Side-chain changes in a minibinder against a curlin-associated protein

The surface covered by this binder consisted mostly of side-by-side strands of a curlin-associated protein from Alphaproteobacteria. Glycine, alanine, valine, leucine and isoleucine made up much of it, with polar and charged residues around them. The binder, an 84-residue miniprotein, met it with two helices, a strand and nearby loops.

Target sequence: MLKRSLLAASLGLAVLALAPTAHAQSRNSIEIRQSGYANELAARVDGHRNRLSLEQRGVRQFISTLQDGTRNGAQVSQEGGDNQAGLSQQGRRNRVVIGQEGWLNDAFSSQSGYGNVVGVAQIGEGHQAITHQEGSNNALGVIQIGRGQFTDVHQSGSGNVTLVIQGGF

Starting binder sequence: DKPLKVELDFEKWGALFFSDADEIEVEFKLYNMNEKHAKDFAEFMKRIVLEAAELSDDPDEFEYEFDLFKKPEYYLFIVKRRRR

Folding the sequences together gives this model.
Amino acid sequence: MLKRSLLAASLGLAVLALAPTAHAQSRNSIEIRQSGYANELAARVDGHRNRLSLEQRGVRQFISTLQDGTRNGAQVSQEGGDNQAGLSQQGRRNRVVIGQEGWLNDAFSSQSGYGNVVGVAQIGEGHQAITHQEGSNNALGVIQIGRGQFTDVHQSGSGNVTLVIQGGF
Amino acid sequence: DKPLKVELDFEKWGALFFSDADEIEVEFKLYNMNEKHAKDFAEFMKRIVLEAAELSDDPDEFEYEFDLFKKPEYYLFIVKRRRR
């Protein structure tokens, strides 16, 4: 009889007594839309008032997200096929927007700190974008159009503003 | 085969996310793009700006307008932000 294995999984339930007055303040918001074939996603949200919106339209696309903190926001939209996106947010009020349209695009964004903003747009085929932000109120945009563009951008400090635009037609 | 070129005021780009100014206008001049690429750029930039606003503490604080114009040697994409 294997009923105990199902009950043992439930023993990992978190105790919420640590924040008795803040149930509404602890609310995280997750919205997921998937359509098409063989799309996959994994999302983990730890903390309070984090927002996550994920959309996949097409085939064989993958999203992996981690939010840890307070008031972090993430939006990922994929259209096409074989696109892969990952993000990690640690801290407060960090915002990630990732949009992929086309095929075989790969994006990963990580944020640690306060008020950092990154937008990544990949349009076409075979682009790769890796972004890392550490600190406060840094803004980063990455736009890749065409084929096979690669960038790896790192910001650290406060108030840095960068826009990376790549493409060839 | 000229490389893609985009001209903009970086300070205004950052202000879209961090400033509390009542009005902001950012212009993007898009060189060496065909019509489809310019429309794709505009659509994705619009998505980034609007989704970042939706993720902010007060999503209804500002309203946004987006325009794309064809010019003789480039496309002009404009983002306007104003306080509601």

Every structure described here, and every gain, loss or lack of change in affinity, was estimated by computation rather than measured.

The first candidate carried Phe18Gly, in the binder's first helix, and predicted affinity decreased. Phe18 had rested against target Val117, Asn137, Asn138 and Ala139. With glycine, the binder could not be placed reliably, so its new contacts were unknown. Losing the ring probably removed an anchor, and glycine may also have loosened the helix. The starting sequence remained the working design, the best so far and the basis for the next candidate.

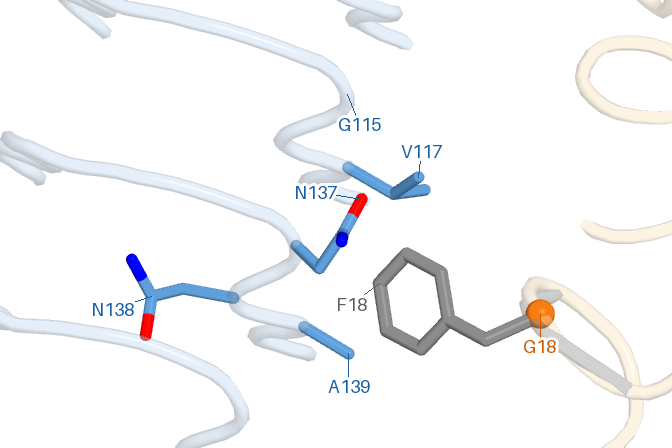
Phe18Gly is laid onto the earlier design's pose, with the old side chain gray, the new residue orange and target Gly115, Val117, Asn137, Asn138 and Ala139 blue. Each close-up shows one of several predicted models, with close polar atoms joined by dashes; the discussion ignores those that don't recur across predictions.

Glu51Gly, in the second helix, was predicted to improve binding greatly. The glutamate had pressed against target Gln75 and Val97, which glycine only grazed. Nearby, binder Leu55 and Ser56 gained backbone hydrogen bonds to target Arg51, and Leu55 also reached target Gln75. Binder Asp40 no longer lay close to the similarly charged target Glu101. Removing a charged side chain from beside a valine may have let the helix settle more comfortably. This candidate became the working design.

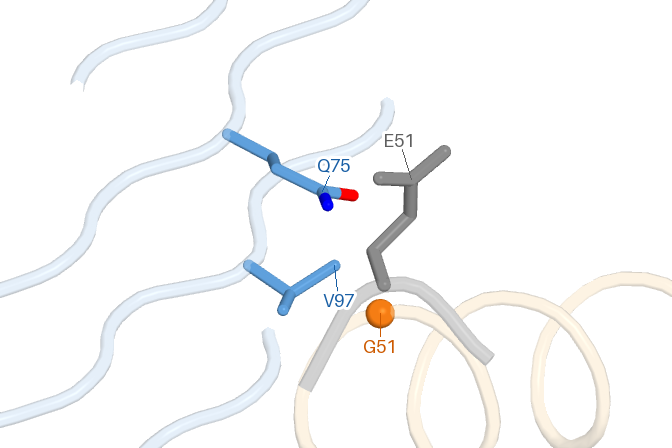
Glu51Gly is shown with target Gln75 and Val97.

For Ile48Ala, one turn earlier in that helix, the predicted effect was negative. Isoleucine had covered target Gly119, whereas alanine only brushed target Val97, and the salt bridge between binder Asp57 and target Arg71 disappeared. A glycine in a strand leaves a hollow that alanine was probably too short to fill. Ile48 stayed.

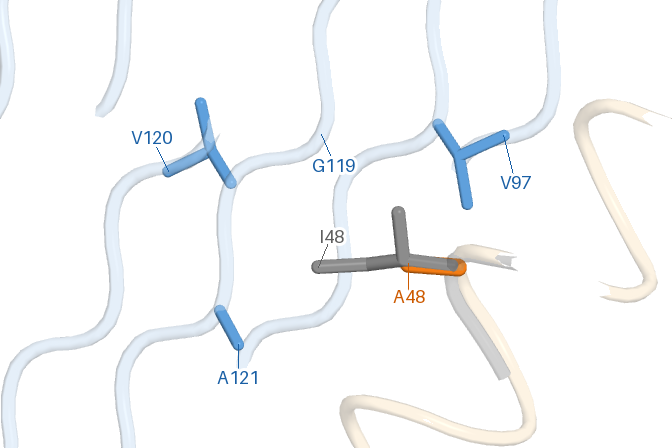
Ile48Ala appears beside target Val97, Gly119, Val120 and Ala121.

With Trp13Ile, in the first helix, predicted affinity decreased sharply. Both side chains contacted target Val161, but elsewhere binder Phe10 parted from target Leu163, binder Phe44 left target Gly99, and binder Leu55 lost its hydrogen bond to target Arg51. These scattered losses suggested that the broad indole ring helped seat the whole binder. The mutation was discarded.

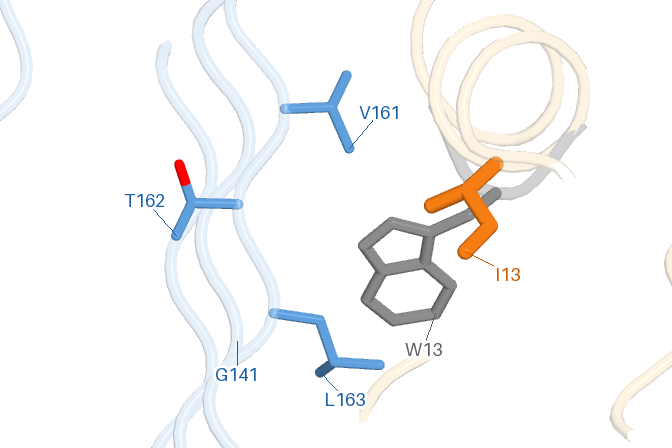
Trp13Ile is drawn with target Gly141, Val161, Thr162 and Leu163.

Leu4Phe, in the loop near the binder's N-terminus, was predicted to be beneficial. Leucine had touched target Gly167 and Phe169, while phenylalanine lay against target Ile145, Ile165, Gly167 and Gly168. The larger, flat ring seemed well suited to spanning both the isoleucines and the exposed glycine backbone. Phe4 joined Gly51 in the working design.

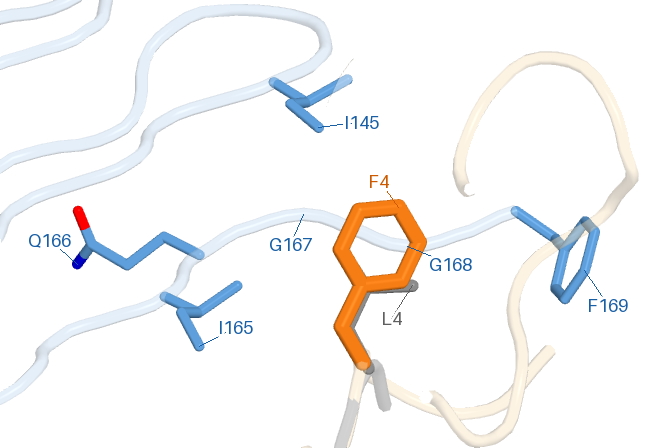
Leu4Phe is shown among target Ile145, Ile165 and Gln166 through Phe169.

His37Asp, in the second helix, left predicted affinity about the same. Histidine had leaned on target Phe169, and aspartate made only a glancing contact with target Ile145. The contact with the target's last residue apparently contributed little, and with nothing gained, His37 was retained.

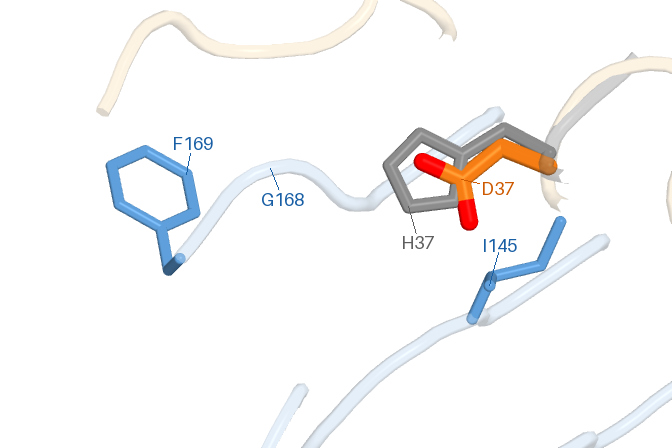
His37Asp appears with target Ile145, Gly168 and Phe169.

Trp13Ile was then tried in the design containing Phe4, where it was predicted to impair binding. Either residue again contacted target Val161, and this time the contacts did not explain the result. The penalty was milder than before, but both backgrounds favored tryptophan, which was kept.

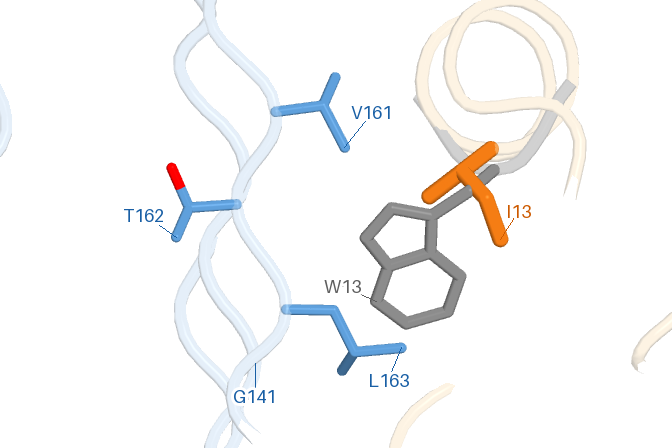
Trp13Ile is seen against target Gly141, Val161, Thr162 and Leu163.

Leu55Trp, near the end of the second helix, was predicted to be strongly deleterious. Leucine sat on target Gly73, Ala74, Gln75 and Arg95. Tryptophan kept these partners and added target Arg51 and Ser53, while binder Asp40 reached target Ile123. However, binder Phe17 lost its backbone hydrogen bond to target Arg95. The bulky ring may have disturbed the fit around that arginine, at a cost the extra contacts could not repay. Leu55 remained.

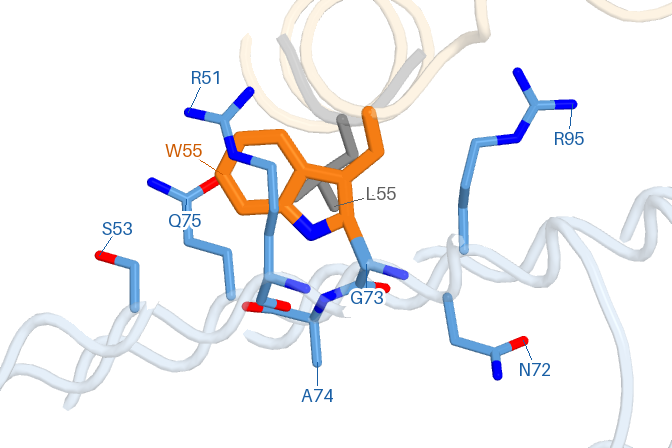
Leu55Trp is drawn with target Arg51, Ser53, Gly73, Ala74, Gln75 and Arg95.

Phe4Gln, back in the N-terminal loop, decreased predicted affinity. Glutamine held on to target Gly167 but gave up the ring's contacts with target Ile145, Ile165 and Gly168. A flexible, polar side chain is a poor partner for isoleucines. Leucine had also missed them, which suggested that reaching this patch was phenylalanine's advantage. The working design kept Phe4.

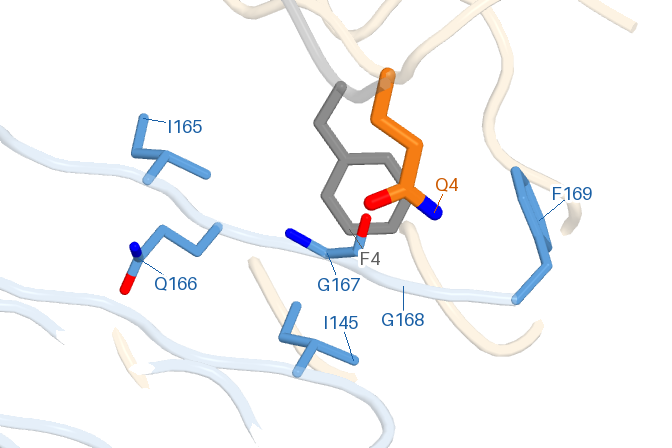
Phe4Gln is shown beside target Ile145, Ile165 and Gln166 through Phe169.

The next candidate, Glu43Arg in the second helix, had a positive predicted effect. The glutamate had no consistent partner on the target, whereas arginine formed a salt bridge with target Glu101. Offering a long, positively charged side chain to this acidic residue was the likely source of the gain. Arg43 was carried forward.

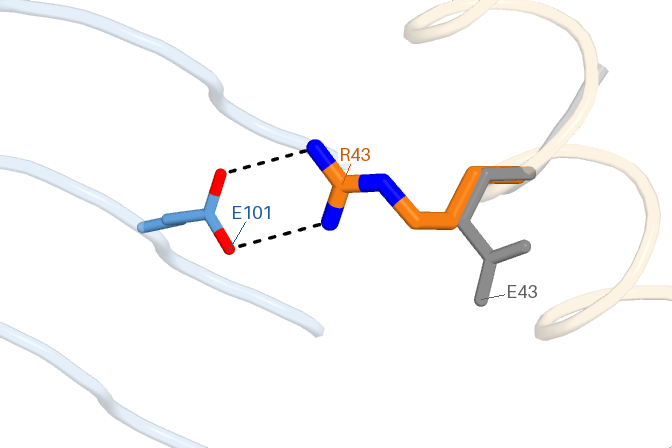
Glu43Arg appears with target Glu101.

Phe17Leu, in the first helix, was predicted to impair binding severely. Phenylalanine had lain against target Val117 while its backbone formed a hydrogen bond to target Arg95. Leucine merely skimmed target Arg95 and Ala139. Binder Trp13 also lost target Val161 and Leu163, and binder Met45 lost target Ile143, although binder Glu54 gained a hydrogen bond to target Gln75. Because leucine is also hydrophobic, the ring's size and shape probably mattered in positioning the helix. The candidate was set aside.

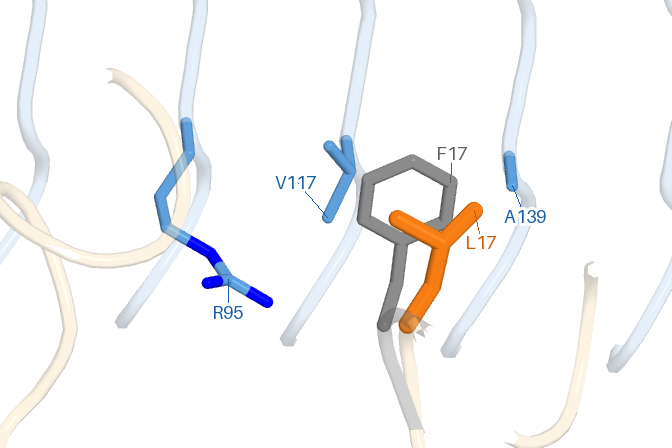
Phe17Leu is drawn near target Arg95, Val117 and Ala139.

With Phe44Ala, in the middle of the second helix, predicted affinity increased. The ring had spread over target Gly99, Glu101, Ala121 and Ile123, while alanine contacted target Ile143. Binder Ile48 now also reached that isoleucine, and binder Asp40 met target Ile145, although binder Phe28 lost touch with target Leu163. Despite its broad contact, the ring may have propped the helix away from the strands. Ala44 entered the working design.

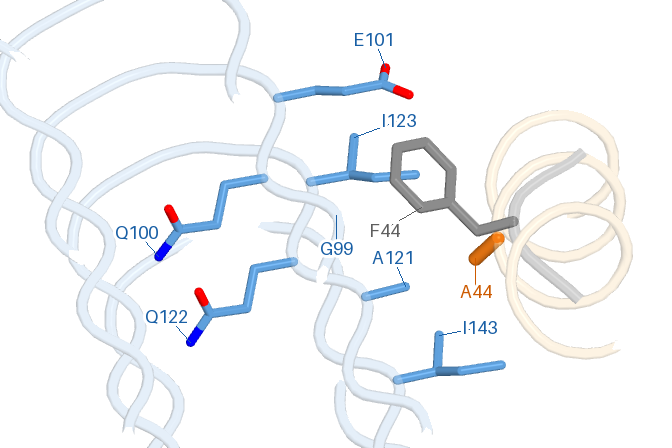
Phe44Ala is shown with target Gly99, Glu101, Ala121, Ile123 and Ile143.

Asp57Glu, in the loop after the second helix, was predicted to be neutral. Both acids rested against target Arg93 and formed a salt bridge with it, so the loop and the flexible arginine presumably absorbed the extra length. Asp57 stayed.

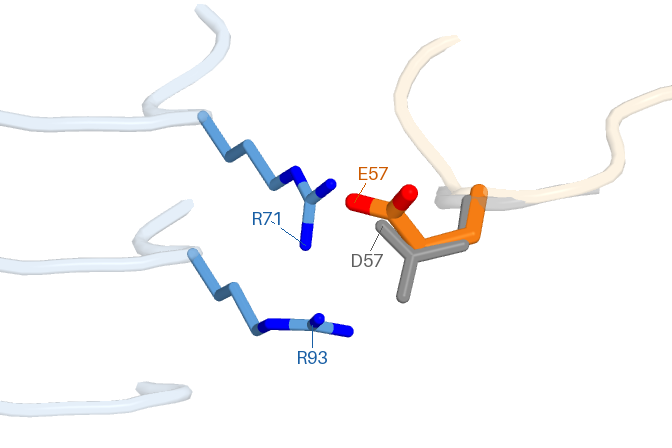
Asp57Glu appears beside target Arg71 and Arg93.

At the same position, Asp57Gln made no appreciable difference to predicted affinity. Glutamine lost the salt bridge but still touched target Arg93, and it formed a hydrogen bond to target Arg71. One polar interaction seemed able to stand in for another, making the negative charge dispensable. The working design was unchanged.

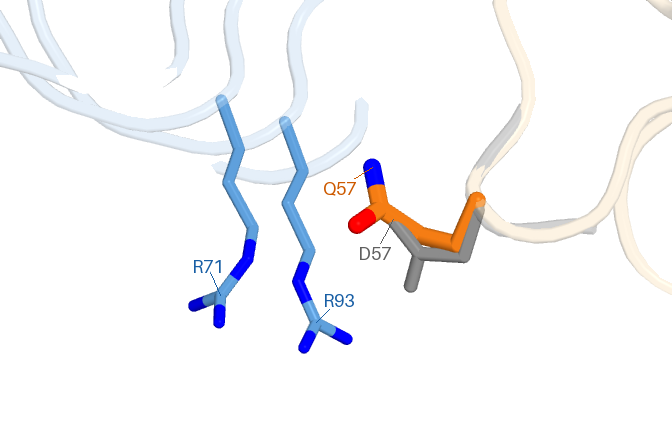
Asp57Gln is drawn with target Arg71 and Arg93.

The predicted effect of Lys2Gly, near the binder's N-terminus, was neutral. Lysine had scarcely reached target Gly167 and Gly168, and glycine made similarly faint contact with the latter. There was probably little to lose here, and the mutation was not adopted.

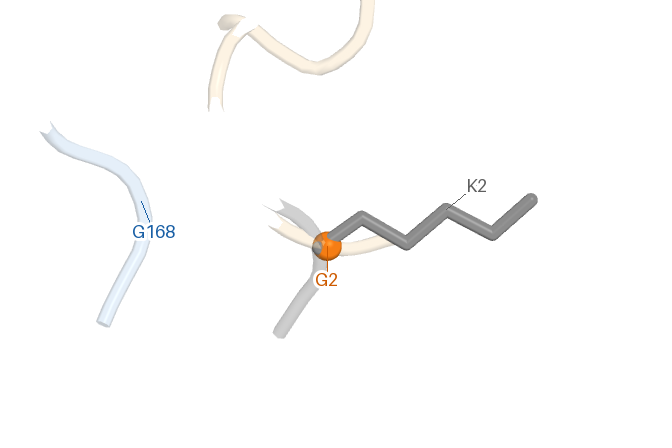
Lys2Gly is shown near target Gly168.

Pro3Val, one residue along, left predicted binding essentially unchanged. Proline had rested on target Phe169, whereas valine only grazed target Gly167 and Gly168. That phenylalanine instead gained a backbone-to-backbone hydrogen bond with binder Lys2 and a contact with binder Asn34, which may have balanced the loss. Pro3 was retained.

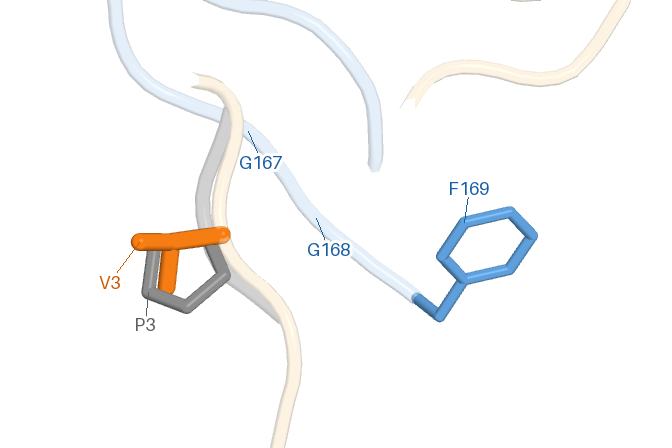
Pro3Val appears with target Gly167, Gly168 and Phe169.

Asp40Glu, in the second helix, was predicted to be neither beneficial nor deleterious. Either acid lay against target Ile123 and Ile145, and the loss of contact between binder Phe4 and target Gln166 had no evident cost. The longer side chain found no new partner, and Asp40 remained.

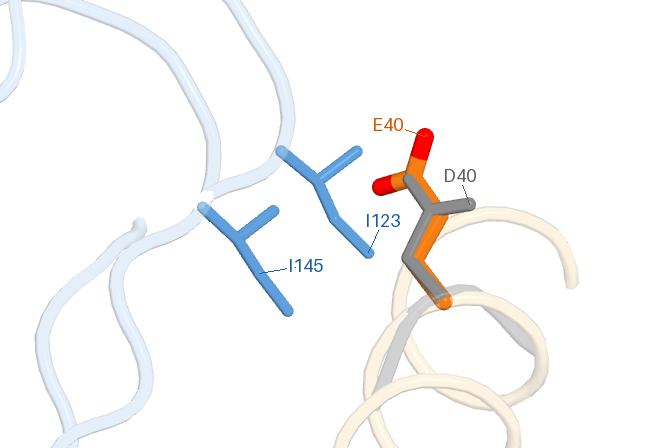
Asp40Glu is drawn beside target Ile123 and Ile145.

The best design overall combined Leu4Phe, Glu43Arg, Phe44Ala and Glu51Gly. Its predicted binding was far better than that of the starting sequence, and its interface was modelled with confidence.

Final binder sequence: DKPFKVELDFEKWGALFFSDADEIEVEFKLYNMNEKHAKDFARAMKRIVLGAAELSDDPDEFEYEFDLFKKPEYYLFIVKRRRR

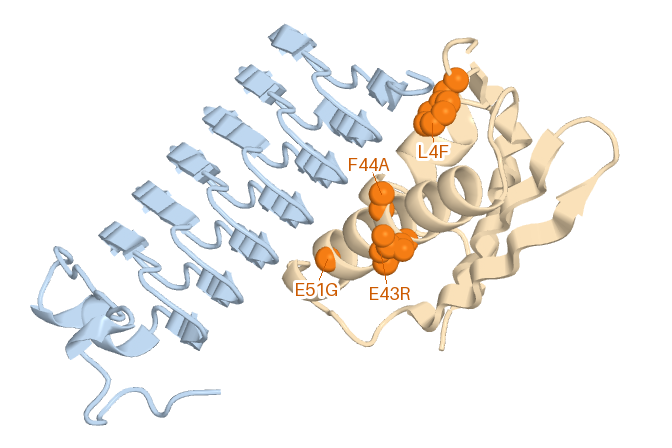
The whole final complex is shown with the target pale blue, the binder pale orange and the side chains that differ from the start as orange spheres.

Taken together, the predictions favored aromatic side chains at binder positions 4, 13, 17 and 18: phenylalanine over target Ile145 and Ile165, tryptophan over target Gly141, Val161 and Leu163, and a pair of phenylalanines around target Val117. Along the second helix they favored small residues at 44 and 51, isoleucine at 48 over target Gly119, leucine at 55 over target Gly73 and Ala74, and arginine at 43 to pair with target Glu101. Binder positions 2, 3, 37, 40 and 57 tolerated the substitutions tried. The choices to avoid, as modelled, were replacing the four aromatic anchors with smaller residues, trimming Ile48 to alanine, placing glutamate at 43 or 51, and putting a bulky ring at 44 or 55, even where it touched more of the target.